# An antibody interface on an Acinetobacter polymorphic toxin

An arginine on a target loop sits where the antibody's heavy and light chains meet, and both reach it. The target is a polymorphic toxin type 46 domain-containing protein from an unclassified Acinetobacter, possibly just one domain of it. All structures and binding effects here, however plausible, are computed and not measured.

Target sequence: MIIVPTEIYELIPVGKGAGIVSKATGKVIAKFDDTKQAKKVLENIKVSQEARNASNFDHHKAMDFYIGKVGYSTERARSHVDGIDFNFPVNRTTLKIDEKYVQHIKDGRIGNYFAPVGTPANHLGINPAGRVPITFAPVKETEALKSKAREIVDTWTDPNKPYPAKGDGTQYFVPNKENLKQVK

Starting antibody Fv: VH: QVQLVQSGAEVKKPGSSVKVSCKASGGSISKHSTGWVRQAPGQGLEWVGSVYPLYGLTNYARKFQGRVTITADKSSNIAYMELTSLRFEDTAVYYCARDHGDDDGGGPYPDYSEMDVWGQGTTVTVSS VL: QSALTQPPSASGSPGQSVTISCTGTYNDVGRYQFYSWYQQHAGKVPKLMIFETSKRASGVPDRFSGSKSGNTASLTVSGLQAEDEADYYCSSWNRRLSSLVFGGGTKLTVL

Predicted structure:
Amino acid sequence: MIIVPTEIYELIPVGKGAGIVSKATGKVIAKFDDTKQAKKVLENIKVSQEARNASNFDHHKAMDFYIGKVGYSTERARSHVDGIDFNFPVNRTTLKIDEKYVQHIKDGRIGNYFAPVGTPANHLGINPAGRVPITFAPVKETEALKSKAREIVDTWTDPNKPYPAKGDGTQYFVPNKENLKQVK
Amino acid sequence: QVQLVQSGAEVKKPGSSVKVSCKASGGSISKHSTGWVRQAPGQGLEWVGSVYPLYGLTNYARKFQGRVTITADKSSNIAYMELTSLRFEDTAVYYCARDHGDDDGGGPYPDYSEMDVWGQGTTVTVSS
Amino acid sequence: QSALTQPPSASGSPGQSVTISCTGTYNDVGRYQFYSWYQQHAGKVPKLMIFETSKRASGVPDRFSGSKSGNTASLTVSGLQAEDEADYYCSSWNRRLSSLVFGGGTKLTVL
């Protein structure tokens, strides 16, 4: 793992106002006539850096789950991680018996991804064409990875009619999917 | 471990039907998909379809849609493939196989197939 | 319509390496399409050799390896032995066809 240091910025006086300078290079990257405006911009830069660092941490957490917990190869783990929207946190969690989930089923095949009941397919990055929503409940507590689905454009179901699936719905990857039973 | 044992060879007339069985031992068929693959003499492998017995879900290759029915009896641990309106070109060895593959619900996630245990094959000969 | 294209035959002498290609004509899963490889000796049932494009099935010797570049999967048999003489099939799920696809097969001859 390679850790890239966060660029540090600070305020300096510039005339009546202030500038924002890179601590590493000494380069002034912005100037403001109003010191209060300069402080607000610097705070926004710091918030953006913190958000990027949190996204990188969630990416590593997801990779560790698919490789370490599920036992996937690096390439297979990456294929799952590339389906996650990292503007949102990723967490290990446990699904409870009293909760219901949905999967949008096509081709007689069951996957490991489940969503809260009522979640539309397109919020999961999925084209609903040819899919039937089926409801499931855990028969016992079962581990899952909670994430938000990434936006996807489905170009394979009908190449002449690409389907933009919105994403950003909550999804749960359940390694032991047999712990979920179909319910009404 | 898991073994798949298929029913014996069949000789059939054109227009008739055949039903091949695939009995699993050492594991439950309800925990995985069971796929059916055929091989005509001197030819390659061709997927016919599958069943996921836990949920009663089936999928048939387009070529066989309307002529094939794949079922499973969870209590006896047997999967079945029935092919109707038999033609000369249906002459083949028919295999069942356990498939560990996933369908992760479409979207960005790849579909996957891994047929790790195969039955011994059932020869079906269609002749007049 | 994608199909998986394999050369109809391949050959090598004992101890050499042989690579069998498997090329899709339609890339419906993007860069993460996964492939399996099956070995079939004459008169025998198919045997899973490689899954997840590059992982060896249990009991498969290290001289069998799988890889992928673009929409072409490759099976490499190094240190070729007489018992490697068989037909080899690649396979992948085709999302557009909603079906499992097998390549046409490659007859590997050990000279």

Numbering is sequential along each chain, and antibody residues are marked heavy or light.

## The edge at target Ser73

The first candidate puts glutamate in place of light Lys55, a CDR-L2 residue that only grazes target Gly71 and Ser73. It is favored by the calculation and becomes the best design so far.

The glutamate settles against Ser73. An acid may suit the neighborhood of target Arg76 better than a lysine does, although it forms no salt bridge. Distant contacts shift too, with heavy CDR-H2 gaining contact around target Lys177 and light Lys68 losing its salt bridge to target Glu75, so the cause is uncertain.

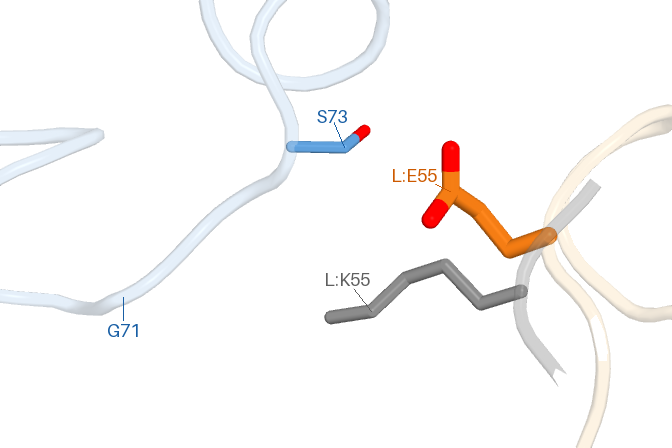
Glutamate in place of light Lys55 near target Gly71 and Ser73, with the old side chain gray, the new one orange and the target blue. These views use one predicted model apiece and draw its polar contacts as dashes; a bond that most other predictions lack is treated as absent in the text.

## The patch around target Ile110

Two CDR-H2 swaps come together: phenylalanine in place of heavy Tyr55 and methionine in place of heavy Leu57. The tyrosine lies against target Ile110 and Phe136 and hydrogen bonds to the backbone of Lys177 and Leu180; the leucine covers target Gly108 and Ile110. Computed binding goes up, and both swaps are carried forward.

Phenylalanine gives up the hydrogen bonds but keeps the nonpolar contacts and leans on Lys177, while methionine also reaches Ile105. The patch seems to reward hydrophobic coverage, though neither swap can be credited alone.

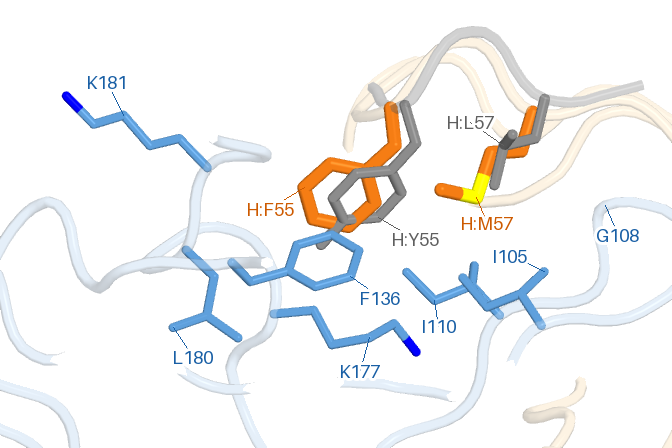
Phenylalanine at heavy 55 and methionine at heavy 57, with target Ile105, Ile110, Phe136 and Lys177.

## The aromatic contacts

Next come alanine in place of heavy Thr58 and glycine in place of heavy Tyr109. The threonine just brushes target Asp107 and Gly108. The tyrosine, in CDR-H3, fits against target His80, Gly83 and Tyr113 and hydrogen bonds to Gln171 and the Gly83 backbone. The modelled interface deteriorates, and the pair is dropped.

Alanine stays as peripheral as threonine, whereas glycine makes no lasting contact. The missing ring is the likelier cause.

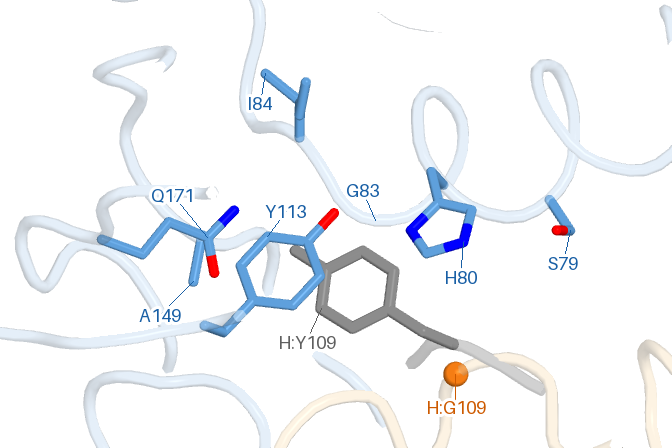
Glycine in place of heavy Tyr109, near target His80, Gly83, Tyr113 and Gln171.

Alanine in place of heavy Thr58 returns, now with asparagine in place of heavy Tyr52, whose CDR-H2 ring rests on target Ile110 and Lys177. This candidate is predicted to bind far more weakly and is set aside.

Asparagine only skims those residues, and heavy Met57 loses target Ile105. A small polar side chain probably cannot cover this nonpolar surface, although the alanine may contribute.

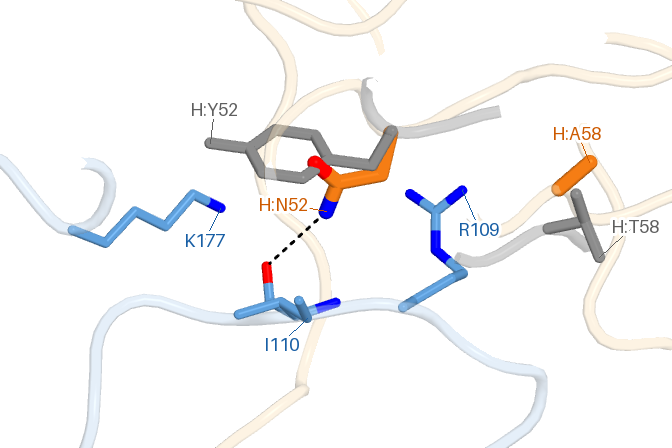
Asparagine at heavy 52 and alanine at heavy 58, with target Arg109, Ile110 and Lys177.

Another candidate has proline in place of heavy Tyr109, the ring beside target His80, and histidine in place of light Phe34, which lies along target Glu75, Arg76 and Ser79 on the same helix. The calculation strongly disfavors it, and neither swap is kept.

Proline retains only His80, histidine finds no stable partner, and neighboring residues lose target Ser79. Weakening both chains' hold on one helix may explain the size of the drop.

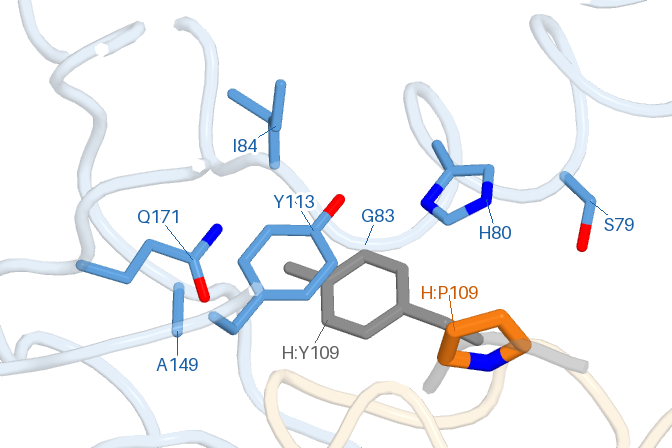
Proline in place of heavy Tyr109, near target Ser79, His80, Tyr113 and Gln171.

## The rim at target Asp107 and Trp156

Serine in place of light Asp28, at the fringe of target Trp156, is paired with alanine in place of light Ser98, a CDR-L3 residue that hydrogen bonds to target Asp107. Computed binding goes down, so both are discarded.

The new serine remains marginal. Alanine touches Asp107 but has no hydroxyl to offer its carboxylate, a plausible but unisolated cause.

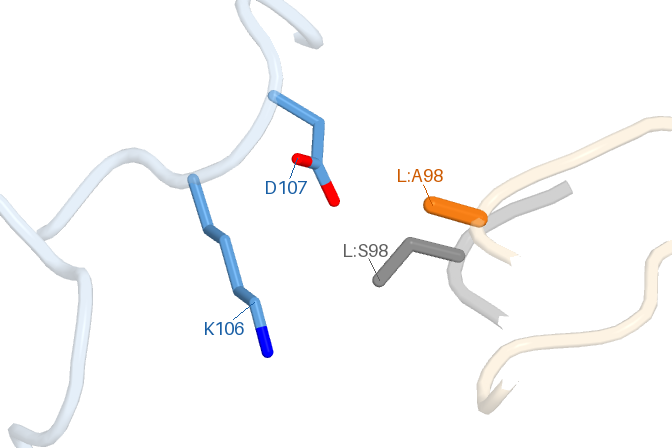
Alanine in place of light Ser98, beside target Lys106 and Asp107.

Arginine in place of light Val29 changes a CDR-L1 residue in glancing contact with target Trp156. The candidate is disfavored by the calculation and goes no further.

Arginine actually makes fuller contact with the tryptophan, so the contacts do not explain the result. A positive charge near target Arg150 may be unwelcome.

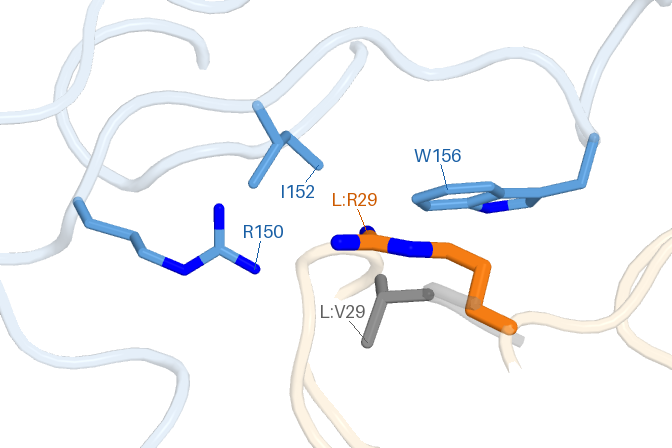
Arginine in place of light Val29, with target Arg150, Ile152 and Trp156.

## The surface under CDR-H3

Glycine in place of heavy Tyr109 now appears alone, changing the residue that spans target His80, Gly83, Tyr113 and Gln171. The design is predicted to bind more weakly, and the tyrosine stays.

Glycine merely grazes target Ser79, and heavy Asp104 loses its hydrogen bond to the target Asn112 backbone. This swap is therefore costly even without the alanine at heavy 58. Ring and hydroxyl vanish together, so their shares are unknown.

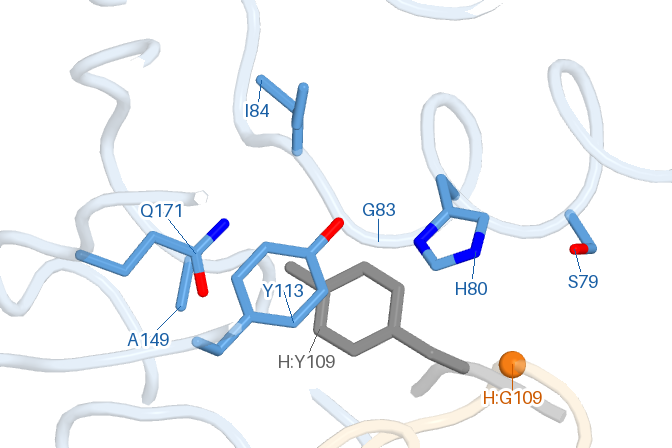
Glycine alone in place of heavy Tyr109, near target Ser79, His80, Tyr113 and Gln171.

The following candidate puts arginine in place of heavy Asn59, which touches target Asp107 and Arg109, and leucine in place of heavy Asp104, which meets target Tyr113 and the Asn112 backbone. The modelled interface deteriorates sharply, and the pair is rejected.

The complex cannot be placed reliably, leaving no new contacts to interpret. Arginine might repel Arg109, or leucine might crowd the loop, but both ideas are conjecture.

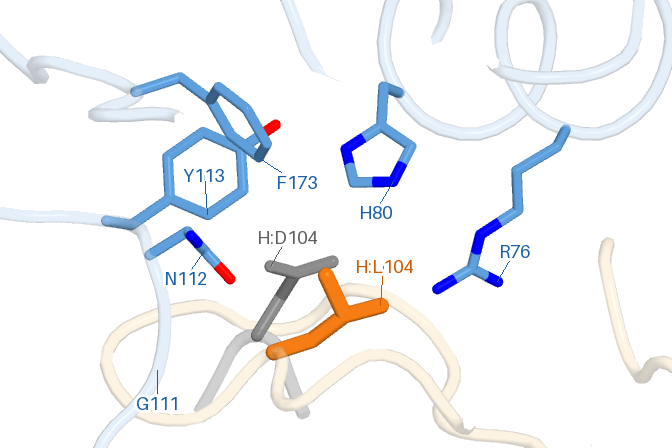
Leucine in place of heavy Asp104, with target Arg76, His80, Asn112 and Tyr113.

Asparagine in place of heavy Gly107 adds a side chain where the loop passes lightly over target Gly125, Ile126 and Trp156. Computed binding falls, and the glycine is retained.

Asparagine brushes target Ser79, His80, Gly83, Tyr113 and Ile126 without settling, while heavy Pro108 loses Gly83. The loop may need glycine's small size or backbone freedom here.

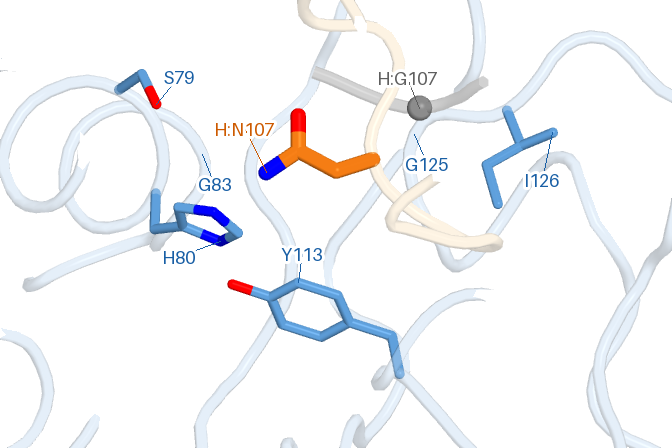
Asparagine in place of heavy Gly107, among target Ser79, His80, Tyr113 and Ile126.

Glycine then goes in place of both heavy Asp104, the partner of target Asn112 and Tyr113, and heavy Pro108, which sits against target Gly83, Gly125 and Ile152. This candidate is predicted to bind more tightly and becomes the best design so far.

Both positions give up most or all of their contact. However, heavy Asp103 gains target Ile110 while losing a backbone hydrogen bond to Gly111, and heavy Tyr109 lies closer against target Gln171. A more flexible loop may seat these neighbors better, though the two swaps cannot be separated.

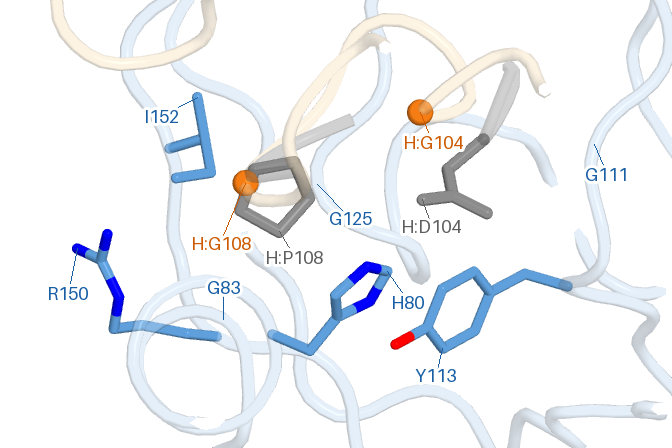
Glycines in place of heavy Asp104 and Pro108, with target Gly83, Gly111, Tyr113 and Ile152.

## The periphery

Asparagine in place of heavy Ser30 and glutamate in place of heavy His100 alter residues with no persistent target contact. Computed binding is essentially unchanged, and neither is adopted.

Both new side chains also stay clear of the target, which probably explains the indifference.

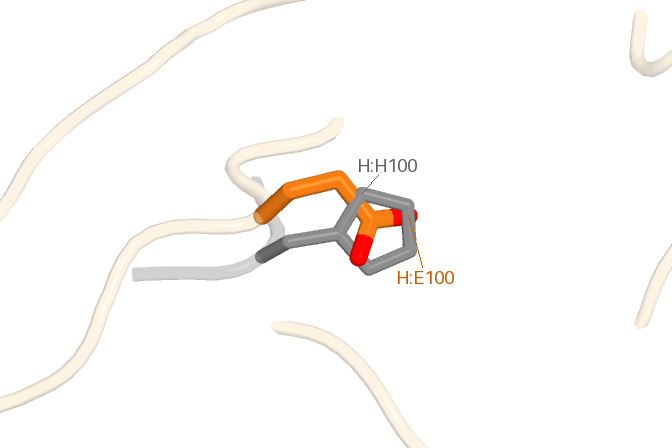
Glutamate in place of heavy His100, with no target residue close enough to draw.

Asparagine in place of light Ser54 changes a residue at the margin of target Glu75. The calculation shows no real preference, so serine remains.

The contact stays just as faint, suggesting that either small polar residue will do.

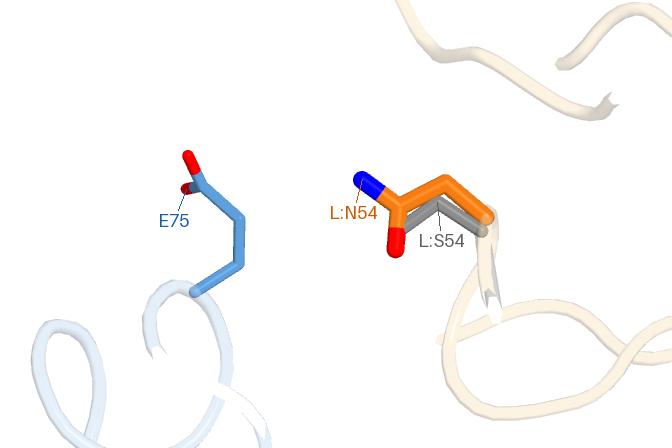
Asparagine in place of light Ser54, beside target Glu75.

Glutamate goes in place of light Asp28, which in the best design so far hydrogen bonds to target Thr155. The modelled interface holds about level, and the aspartate is kept.

Glutamate trades that bond for contact with target Trp156, which light Val29 loses. The gain and losses appear to cancel.

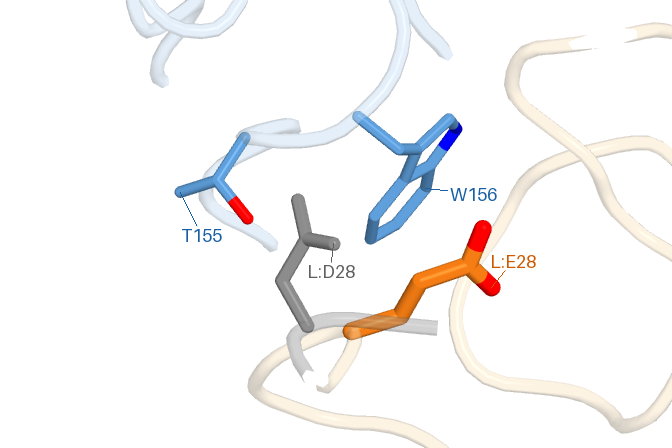
Glutamate in place of light Asp28, beside target Thr155 and Trp156.

## What the target wants

The best design overall carries light Glu55 and heavy Phe55, Met57, Gly104 and Gly108. It has a confidently modelled interface and is predicted to bind far more tightly than the start.

Final design: VH: QVQLVQSGAEVKKPGSSVKVSCKASGGSISKHSTGWVRQAPGQGLEWVGSVYPLFGMTNYARKFQGRVTITADKSSNIAYMELTSLRFEDTAVYYCARDHGDDGGGGGYPDYSEMDVWGQGTTVTVSS VL: QSALTQPPSASGSPGQSVTISCTGTYNDVGRYQFYSWYQQHAGKVPKLMIFETSERASGVPDRFSGSKSGNTASLTVSGLQAEDEADYYCSSWNRRLSSLVFGGGTKLTVL

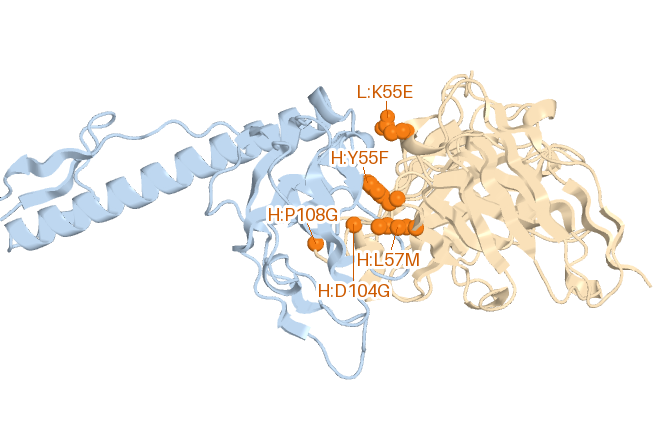
The final complex, with the target pale blue, the antibody pale orange and the changed side chains as orange spheres.

The predictions favor nonpolar coverage of target Ile110 and its surroundings by heavy Tyr52, Phe55 and Met57. They favor tyrosine at heavy 109, between target His80, Tyr113 and Gln171, with glycines nearby at heavy 104, 107 and 108. Light 55 does better with glutamate than lysine. Light Phe34 on the target helix and the light Ser98 hydroxyl at target Asp107 look worth keeping, though each is changed only in a pair.

Acids meet the target's arginines in the final model: heavy Asp102 and light Glu52 pair with Arg76, and heavy Asp103 with the central Arg109. These positions are never varied, so their importance is inferred from structure alone.

The calculation disfavors shrinking the aromatic contacts, adding a side chain at heavy 107, putting arginine at light 29, and combining arginine at heavy 59 with leucine at heavy 104. The peripheral swaps at heavy 30 and 100 and light 54, like glutamate at light 28, bring no predicted gain.